The target is a DUF1566 domain-containing protein from Pseudidiomarina.

Target sequence: MKTMMGVIGIILCMPTAWASTPQWEPCWYGQELTEQGCQGSIALLSAYDARQVLRANSRWRLPTPKEVDDLIATEGFTALRQHASNTNVSHILTDEFMAHGTEFLTTTVHIESGRTELQPWRKPVLVIWINLDRPE

Starting minibinder sequence: NNEPEMTAKEQFDLFVDIKDEDVEKLAEMIKGKSIDERREIVKNFIKEKYADKFPKYSDKNADKARIKIAMIRVHYIEEQQ

Predicted complex (target, then binder):
Amino acid sequence: MKTMMGVIGIILCMPTAWASTPQWEPCWYGQELTEQGCQGSIALLSAYDARQVLRANSRWRLPTPKEVDDLIATEGFTALRQHASNTNVSHILTDEFMAHGTEFLTTTVHIESGRTELQPWRKPVLVIWINLDRPE
Amino acid sequence: NNEPEMTAKEQFDLFVDIKDEDVEKLAEMIKGKSIDERREIVKNFIKEKYADKFPKYSDKNADKARIKIAMIRVHYIEEQQ
Repeated sequence: MKTMMGVIGIILCMPTAWASTPQWEPCWYGQELTEQGCQGSIALLSAYDARQVLRANSRWRLPTPKEVDDLIATEGFTALRQHASNTNVSHILTDEFMAHGTEFLTTTVHIESGRTELQPWRKPVLVIWINLDRPE
Repeated sequence: NNEPEMTAKEQFDLFVDIKDEDVEKLAEMIKGKSIDERREIVKNFIKEKYADKFPKYSDKNADKARIKIAMIRVHYIEEQQ
């Protein structure tokens, strides 16, 4: 990889596919990454609570349903899935919303099947953030 | 019909971003009012106080934000229990 960063230029072009991959947080919200992996209790959030967290943390955003579908298909997701099995919740919050009368529903993705389901905006679910690529 | 509708996300953002003190004020203003009067009060309040949130929308799309505010009021009442 260091040799690919030379002045040849062709090496810099080869990993462009990486630019389309979002920069995921390594752990479920509530956990911390350590040398032993993700540690601590998972903090389930409703869409309401997730919005409040995002207001305080401009470095984060919610994933799209497609981004979640791509994440759960990776081998790296195995550890995340195992940690989530310690909760009674199997759905990941996305950034997709639907207004239905006086309710808001959010699109969530099931961690095992990848199937989407609509959840009430107050329903606590699994949350994993994407880090935004921002200028300093 | 020739302007975009407010998305569900934009309505949710307005619902969540309205200050608690404004929710309390709205709750008092709508006390004892009919459903139609409540909708008009909420619509006018949001139109006056939060106009800069969605300046690209007409009164029709502001009415959708009114529904969002009614949901905020319900949430606020439930939290007081």

All structures and outcomes described here come from computation, and none is measured experimentally.

The first variant, p.Lys9Tyr/p.Asp17Asn/p.Glu78His, ranks worse than the starting design, which remains the parent, the design that receives the next edits. It replaces two charged residues in binder helix 1 and one in helix 3. Neither design is placed reliably on the target, so contacts cannot explain the difference.

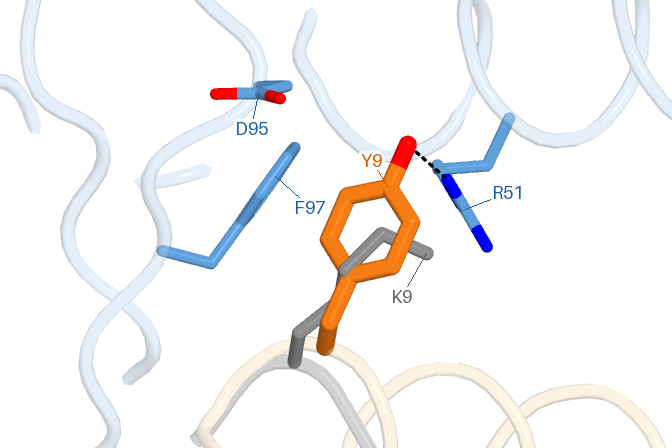
Close-up of p.Lys9Tyr, with the old side chain in gray, the new one in orange and target Arg51, Asp95 and Phe97 in blue. Throughout, dashed lines are the polar contacts of just the one model drawn; a bond that most other predictions lack is treated as absent in the text.

In helix 3, p.Arg73Met is predicted to improve binding greatly and is carried forward. The binder now adopts a defined pose, although Met73 makes no consistent contact with the target. The benefit may be indirect, with a neutral, hydrophobic side chain suiting the binder's own fold better than arginine.

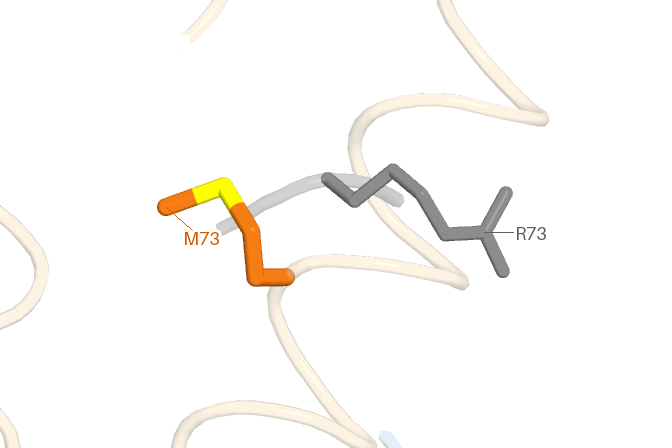
The p.Arg73Met site, with the old binder overlaid on the new pose and no target residue near enough to draw.

The helix 3 edit p.Met71Lys ranks about level with the new parent and is not kept. Binder Met71 rests against Gly101 in a target loop, whereas lysine only grazes Gly101 and Thr102. This packing seems to contribute little.

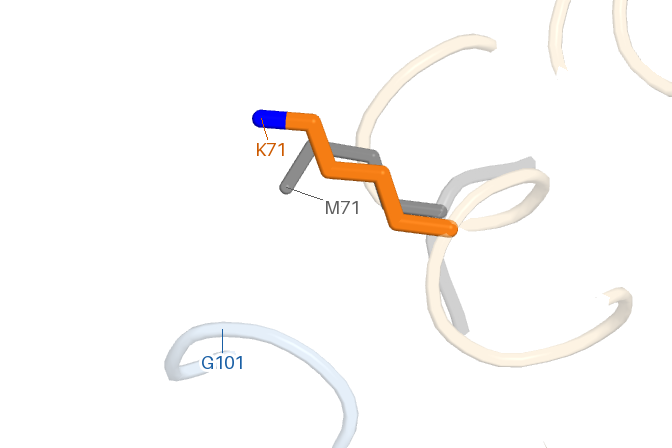
The p.Met71Lys edit beside target Gly101.

With p.Lys9Arg in helix 1, the design is far less likely to bind, by the model. The parent's Lys9 lies against target Phe97, but the variant has no dependable placement. Since the positive charge is retained, the broader guanidinium group may be what fits poorly.

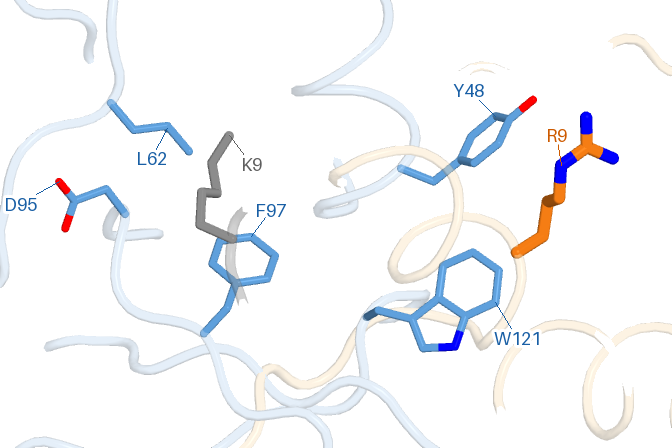
The p.Lys9Arg edit overlaid on the parent's pose, with target Tyr48, Leu62, Asp95, Phe97 and Trp121.

The variant p.Ile72Phe, in helix 3, is a poorer predicted binder. Both side chains contact target Ala99, Thr102, Glu103 and Phe104, so no lost partner accounts for the result. Branched isoleucine probably matches this strand-and-loop surface better than a larger, flat ring.

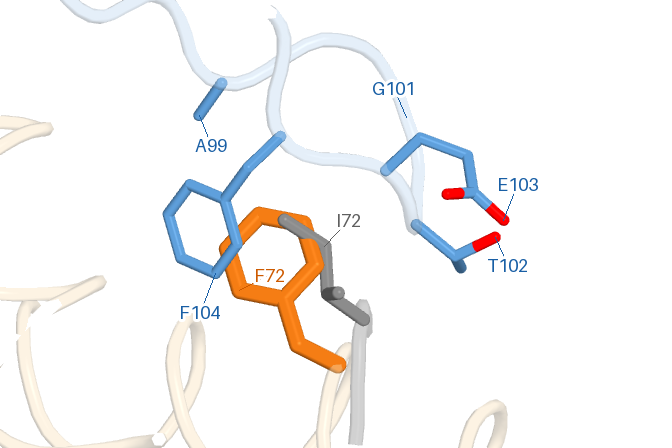
The p.Ile72Phe edit among target Ala99, Gly101, Thr102, Glu103 and Phe104.

Back in helix 1, p.Lys9Asn ranks far worse. Asn9 keeps the contact with target Phe97 and adds hydrogen bonds to the backbone of Asp95 and Phe97, while binder Phe12 reaches target Arg51. However, binder Asp17 loses its salt bridge to Arg51 and its packing against target Arg55. These losses may outweigh both the new contacts and the relief of a like-charge approach between binder Glu79 and target Glu103.

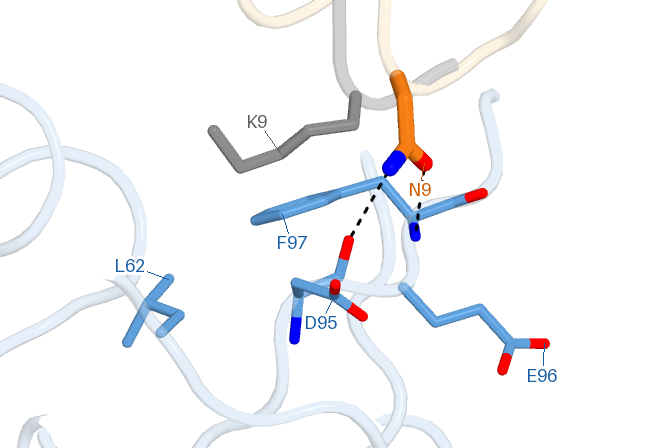
The p.Lys9Asn edit with target Leu62, Asp95, Glu96 and Phe97.

The combination p.Phe12Leu/p.Phe15Tyr/p.Arg39Leu is predicted to impair binding severely, and its pose is uncertain. In the parent's helix 1, Phe12 nestles among target Ala47, Tyr48, Phe97, Phe104 and Trp121, and Phe15 meets target Phe104 and Trp121. Arg39, in binder helix 2, only brushes target Thr102. Losing a ring or adding a hydroxyl in this aromatic cluster could be costly, but the edits are not tested separately.

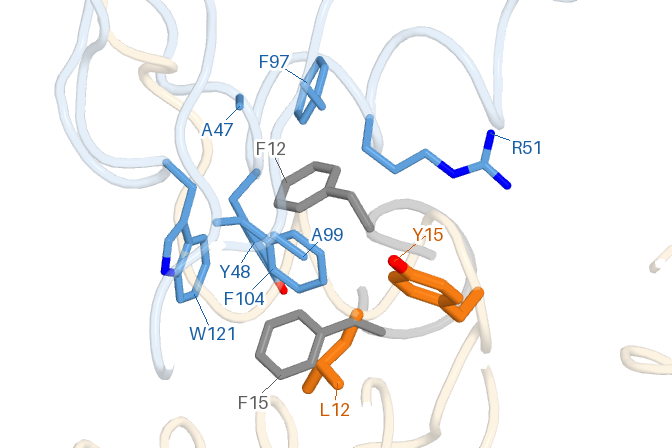
The edits p.Phe12Leu/p.Phe15Tyr overlaid on the parent's pose, with target residues including Tyr48, Phe97, Phe104 and Trp121.

The helix 1 edit p.Asp13Asn gives a much poorer predicted binder. Asp13 lies against target Arg51 and forms a salt bridge with it, whereas asparagine holds no lasting target contact. The pose shifts: binder Ala8 moves from target Met98 to Glu96, binder Lys9 leaves target Phe97 to pair with Asp95, and binder Gln11 loses target Phe104. Because aspartate and asparagine are similar in size, the negative charge probably anchors the helix.

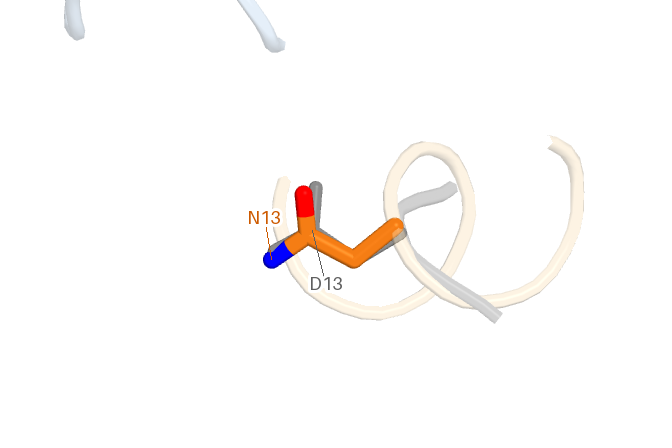
The p.Asp13Asn site, with the old binder overlaid on the new pose and no target residue near enough to draw.

The variant p.Ile72Asp ranks far worse and cannot be positioned with confidence. It puts a short, charged side chain where isoleucine meets target Ala99, Thr102, Glu103 and Phe104. A carboxylate is likely costly to bury here and may also repel Glu103.

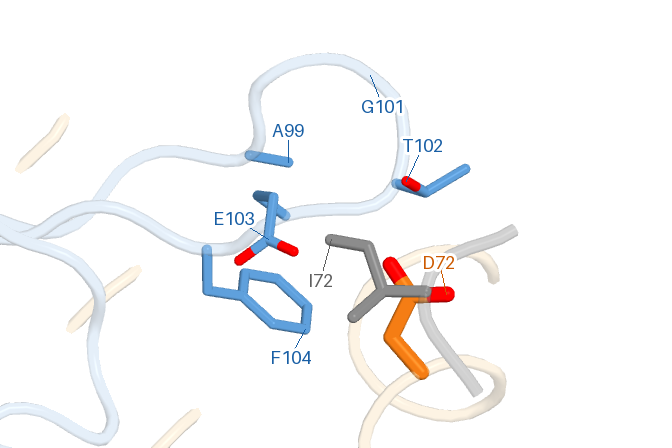
The p.Ile72Asp edit with target Ala99, Gly101, Thr102, Glu103 and Phe104.

By the model, p.Phe12Ile/p.Phe15Ala/p.Ile72Glu is much less likely to bind, and no reliable pose emerges. All three parent residues touch target Phe104, and both phenylalanines also touch Trp121. Removing the rings while introducing a charge plausibly dismantles the hydrophobic center of the interface, though each edit's share is unknown.

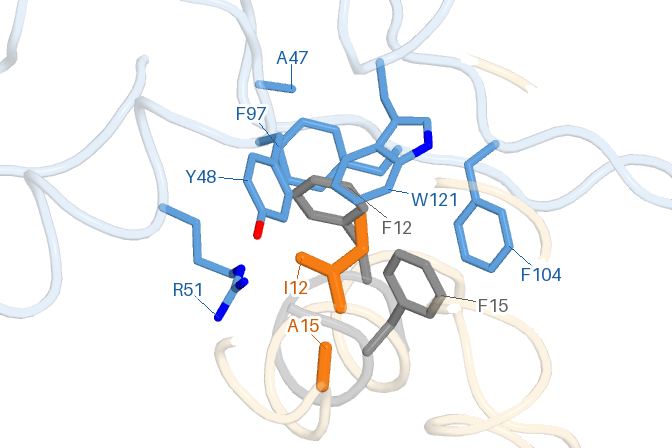
The edits p.Phe12Ile/p.Phe15Ala with target Ala47, Tyr48, Arg51, Phe97, Phe104 and Trp121.

In helix 1, p.Val16Leu is predicted to impair binding sharply. Like valine, leucine contacts Tyr48 and Arg51 on the target helix. Its backbone gains a hydrogen bond to target Arg55, and binder Phe12 gains contact with Arg51, but binder Asp17 loses its Arg51 salt bridge and its packing against Arg55. The extra bulk appears to disturb the neighboring charge pairing.

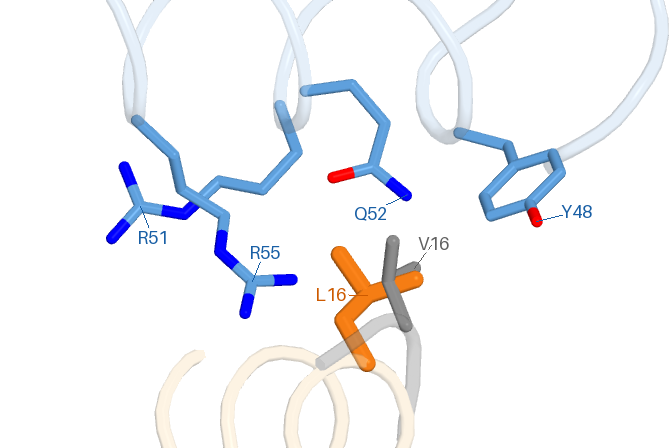
The p.Val16Leu edit beside target Tyr48, Arg51, Gln52 and Arg55.

Together, p.Lys9Arg/p.Asp13Asn/p.Ile72Phe rank far worse than the parent. The edited positions normally engage target Phe97, Arg51 and the surface around Phe104, respectively, and the variant's placement is unresolved. Each edit is unfavorable alone, and combining them brings no rescue.

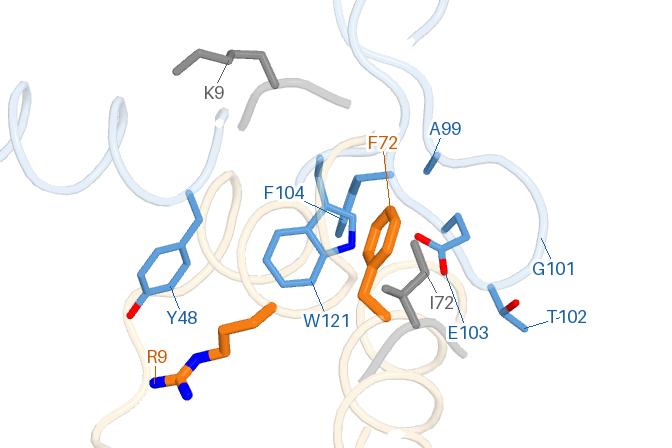
The edits p.Lys9Arg/p.Ile72Phe overlaid on the parent's pose, with target residues including Tyr48, Thr102, Phe104 and Trp121.

The helix 1 variant p.Lys9Val/p.Val16Gln/p.Asp17Trp is a far poorer predicted binder. Val9 still touches target Phe97, and Gln16 forms hydrogen bonds with the backbone of target Tyr48 and, through its own backbone, with Arg55. Trp17 leans on Arg55 but cannot replace aspartate's salt bridges to target Arg51 and Arg55, and binder Asp13 loses its packing against Arg51. Lost charge pairing is a plausible cause, although this variant does not isolate it.

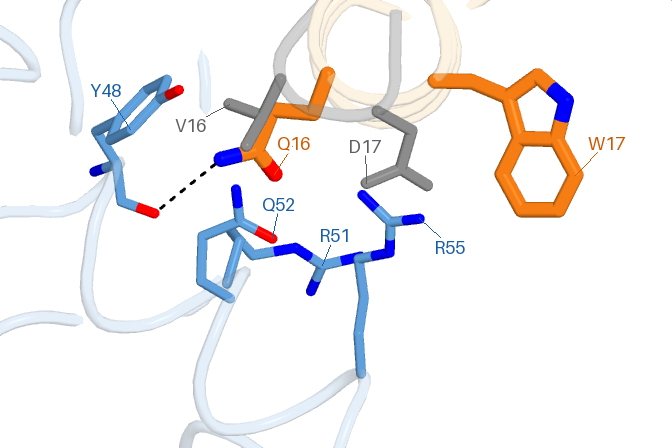
The edits p.Val16Gln/p.Asp17Trp with target Tyr48, Arg51, Gln52 and Arg55.

On its own, p.Asp17Thr ranks far worse. The salt bridges to target Arg51 and Arg55 give way to a glancing contact with Arg55. Binder Phe12 gains contact with Arg51 and the backbone of binder Val16 bonds to Arg55, but these do not compensate. This supports a need for negative charge opposite the two arginines.

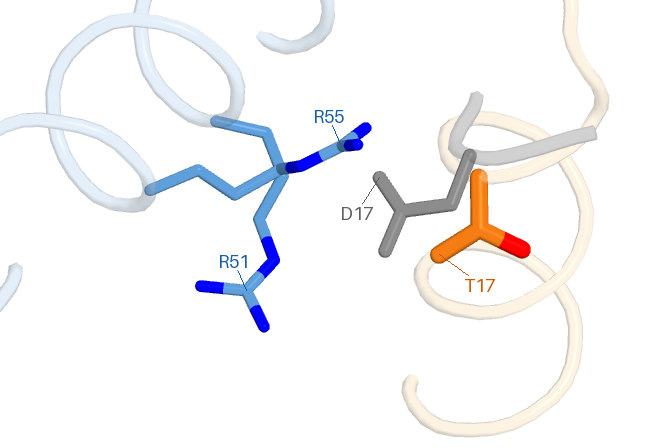
The p.Asp17Thr edit facing target Arg51 and Arg55.

In helix 3, p.His75Arg leaves predicted binding essentially unchanged and is not adopted. Arginine retains histidine's packing against target Thr102 and adds a hydrogen bond to it. Binder Glu79 no longer sits near the like charge of target Glu103, but binder Phe12 loses target Tyr48, so gains and losses may cancel.

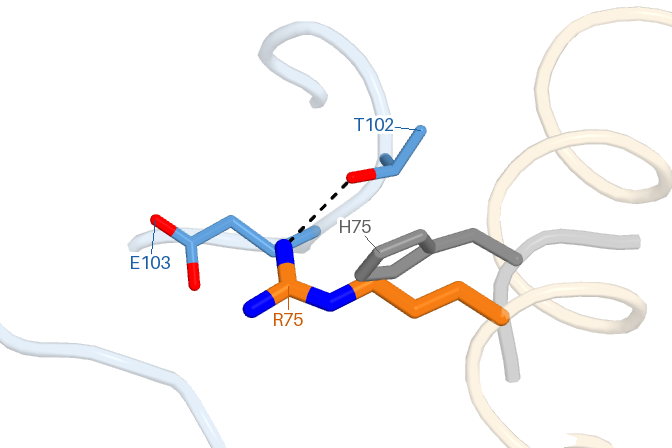
The p.His75Arg edit near target Thr102 and Glu103.

The variant p.Gln11Met/p.Asp22Asn/p.Lys68Gln ranks better, and all three edits are retained. In helix 1, Met11 offers target Phe104 a more hydrophobic partner than glutamine, while position 22 has no stable target contact before or after. In helix 3, Gln68 meets target Ala99 and hydrogen-bonds to the backbone of Gly101, where lysine had no persistent contact.

Elsewhere, binder Phe12 and the backbone of Asp13 gain contacts with target Arg51, and binder Lys19 reaches target Tyr48. Binder Glu79 is no longer close to target Glu103, and binder Asp17 keeps its salt bridges despite losing its packing against target Arg55. Met11 and Gln68 are both plausible contributors, but no single edit can be credited.

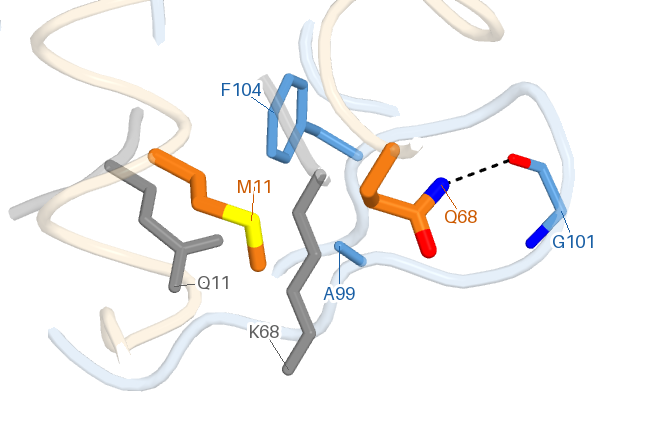
The edits p.Gln11Met/p.Lys68Gln with target Ala99, Gly101 and Phe104.

The best design overall carries p.Gln11Met/p.Asp22Asn/p.Lys68Gln/p.Arg73Met. It ranks far better than the start and has a confidently predicted interface.

Final sequence: NNEPEMTAKEMFDLFVDIKDENVEKLAEMIKGKSIDERREIVKNFIKEKYADKFPKYSDKNADKARIQIAMIMVHYIEEQQ

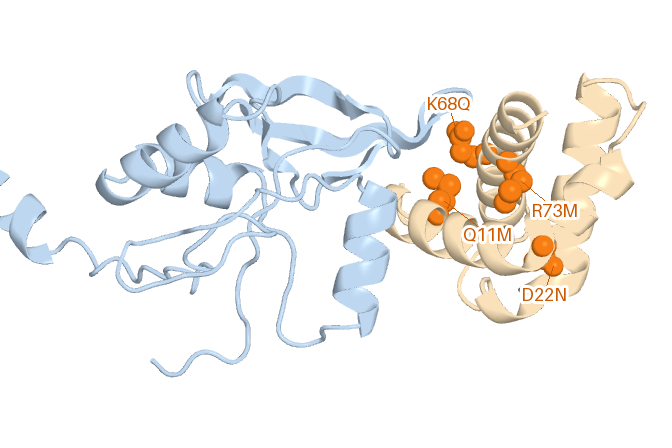
The whole final complex, with the target in pale blue, the binder in pale orange and side chains that differ from the start as orange spheres.

Against this target, the predictions favor hydrophobic packing next to acidic anchors. Binder Phe12 and Phe15 together cover the target's Phe97, Phe104 and Trp121, and their rings appear worth keeping, although they are changed only in combinations. Binder position 72 prefers aliphatic isoleucine to a ring or an acid. Binder positions 13 and 17 call for negative charge facing target Arg51 and, for position 17, Arg55, with compact valine at 16. Beside target Phe97, binder position 9 does better with lysine than with arginine or asparagine.

Methionine is strongly favored over arginine at binder position 73 despite lacking a steady target contact, and Met11, Asn22 and Gln68 are favored as a set. Binder positions 71 and 75, along the target loop, tolerate lysine and arginine, respectively. The predictions argue against neutralizing the acidic anchors, shrinking the aromatic side chains, enlarging positions 16 or 72, or accepting new hydrogen bonds at the expense of the salt bridges.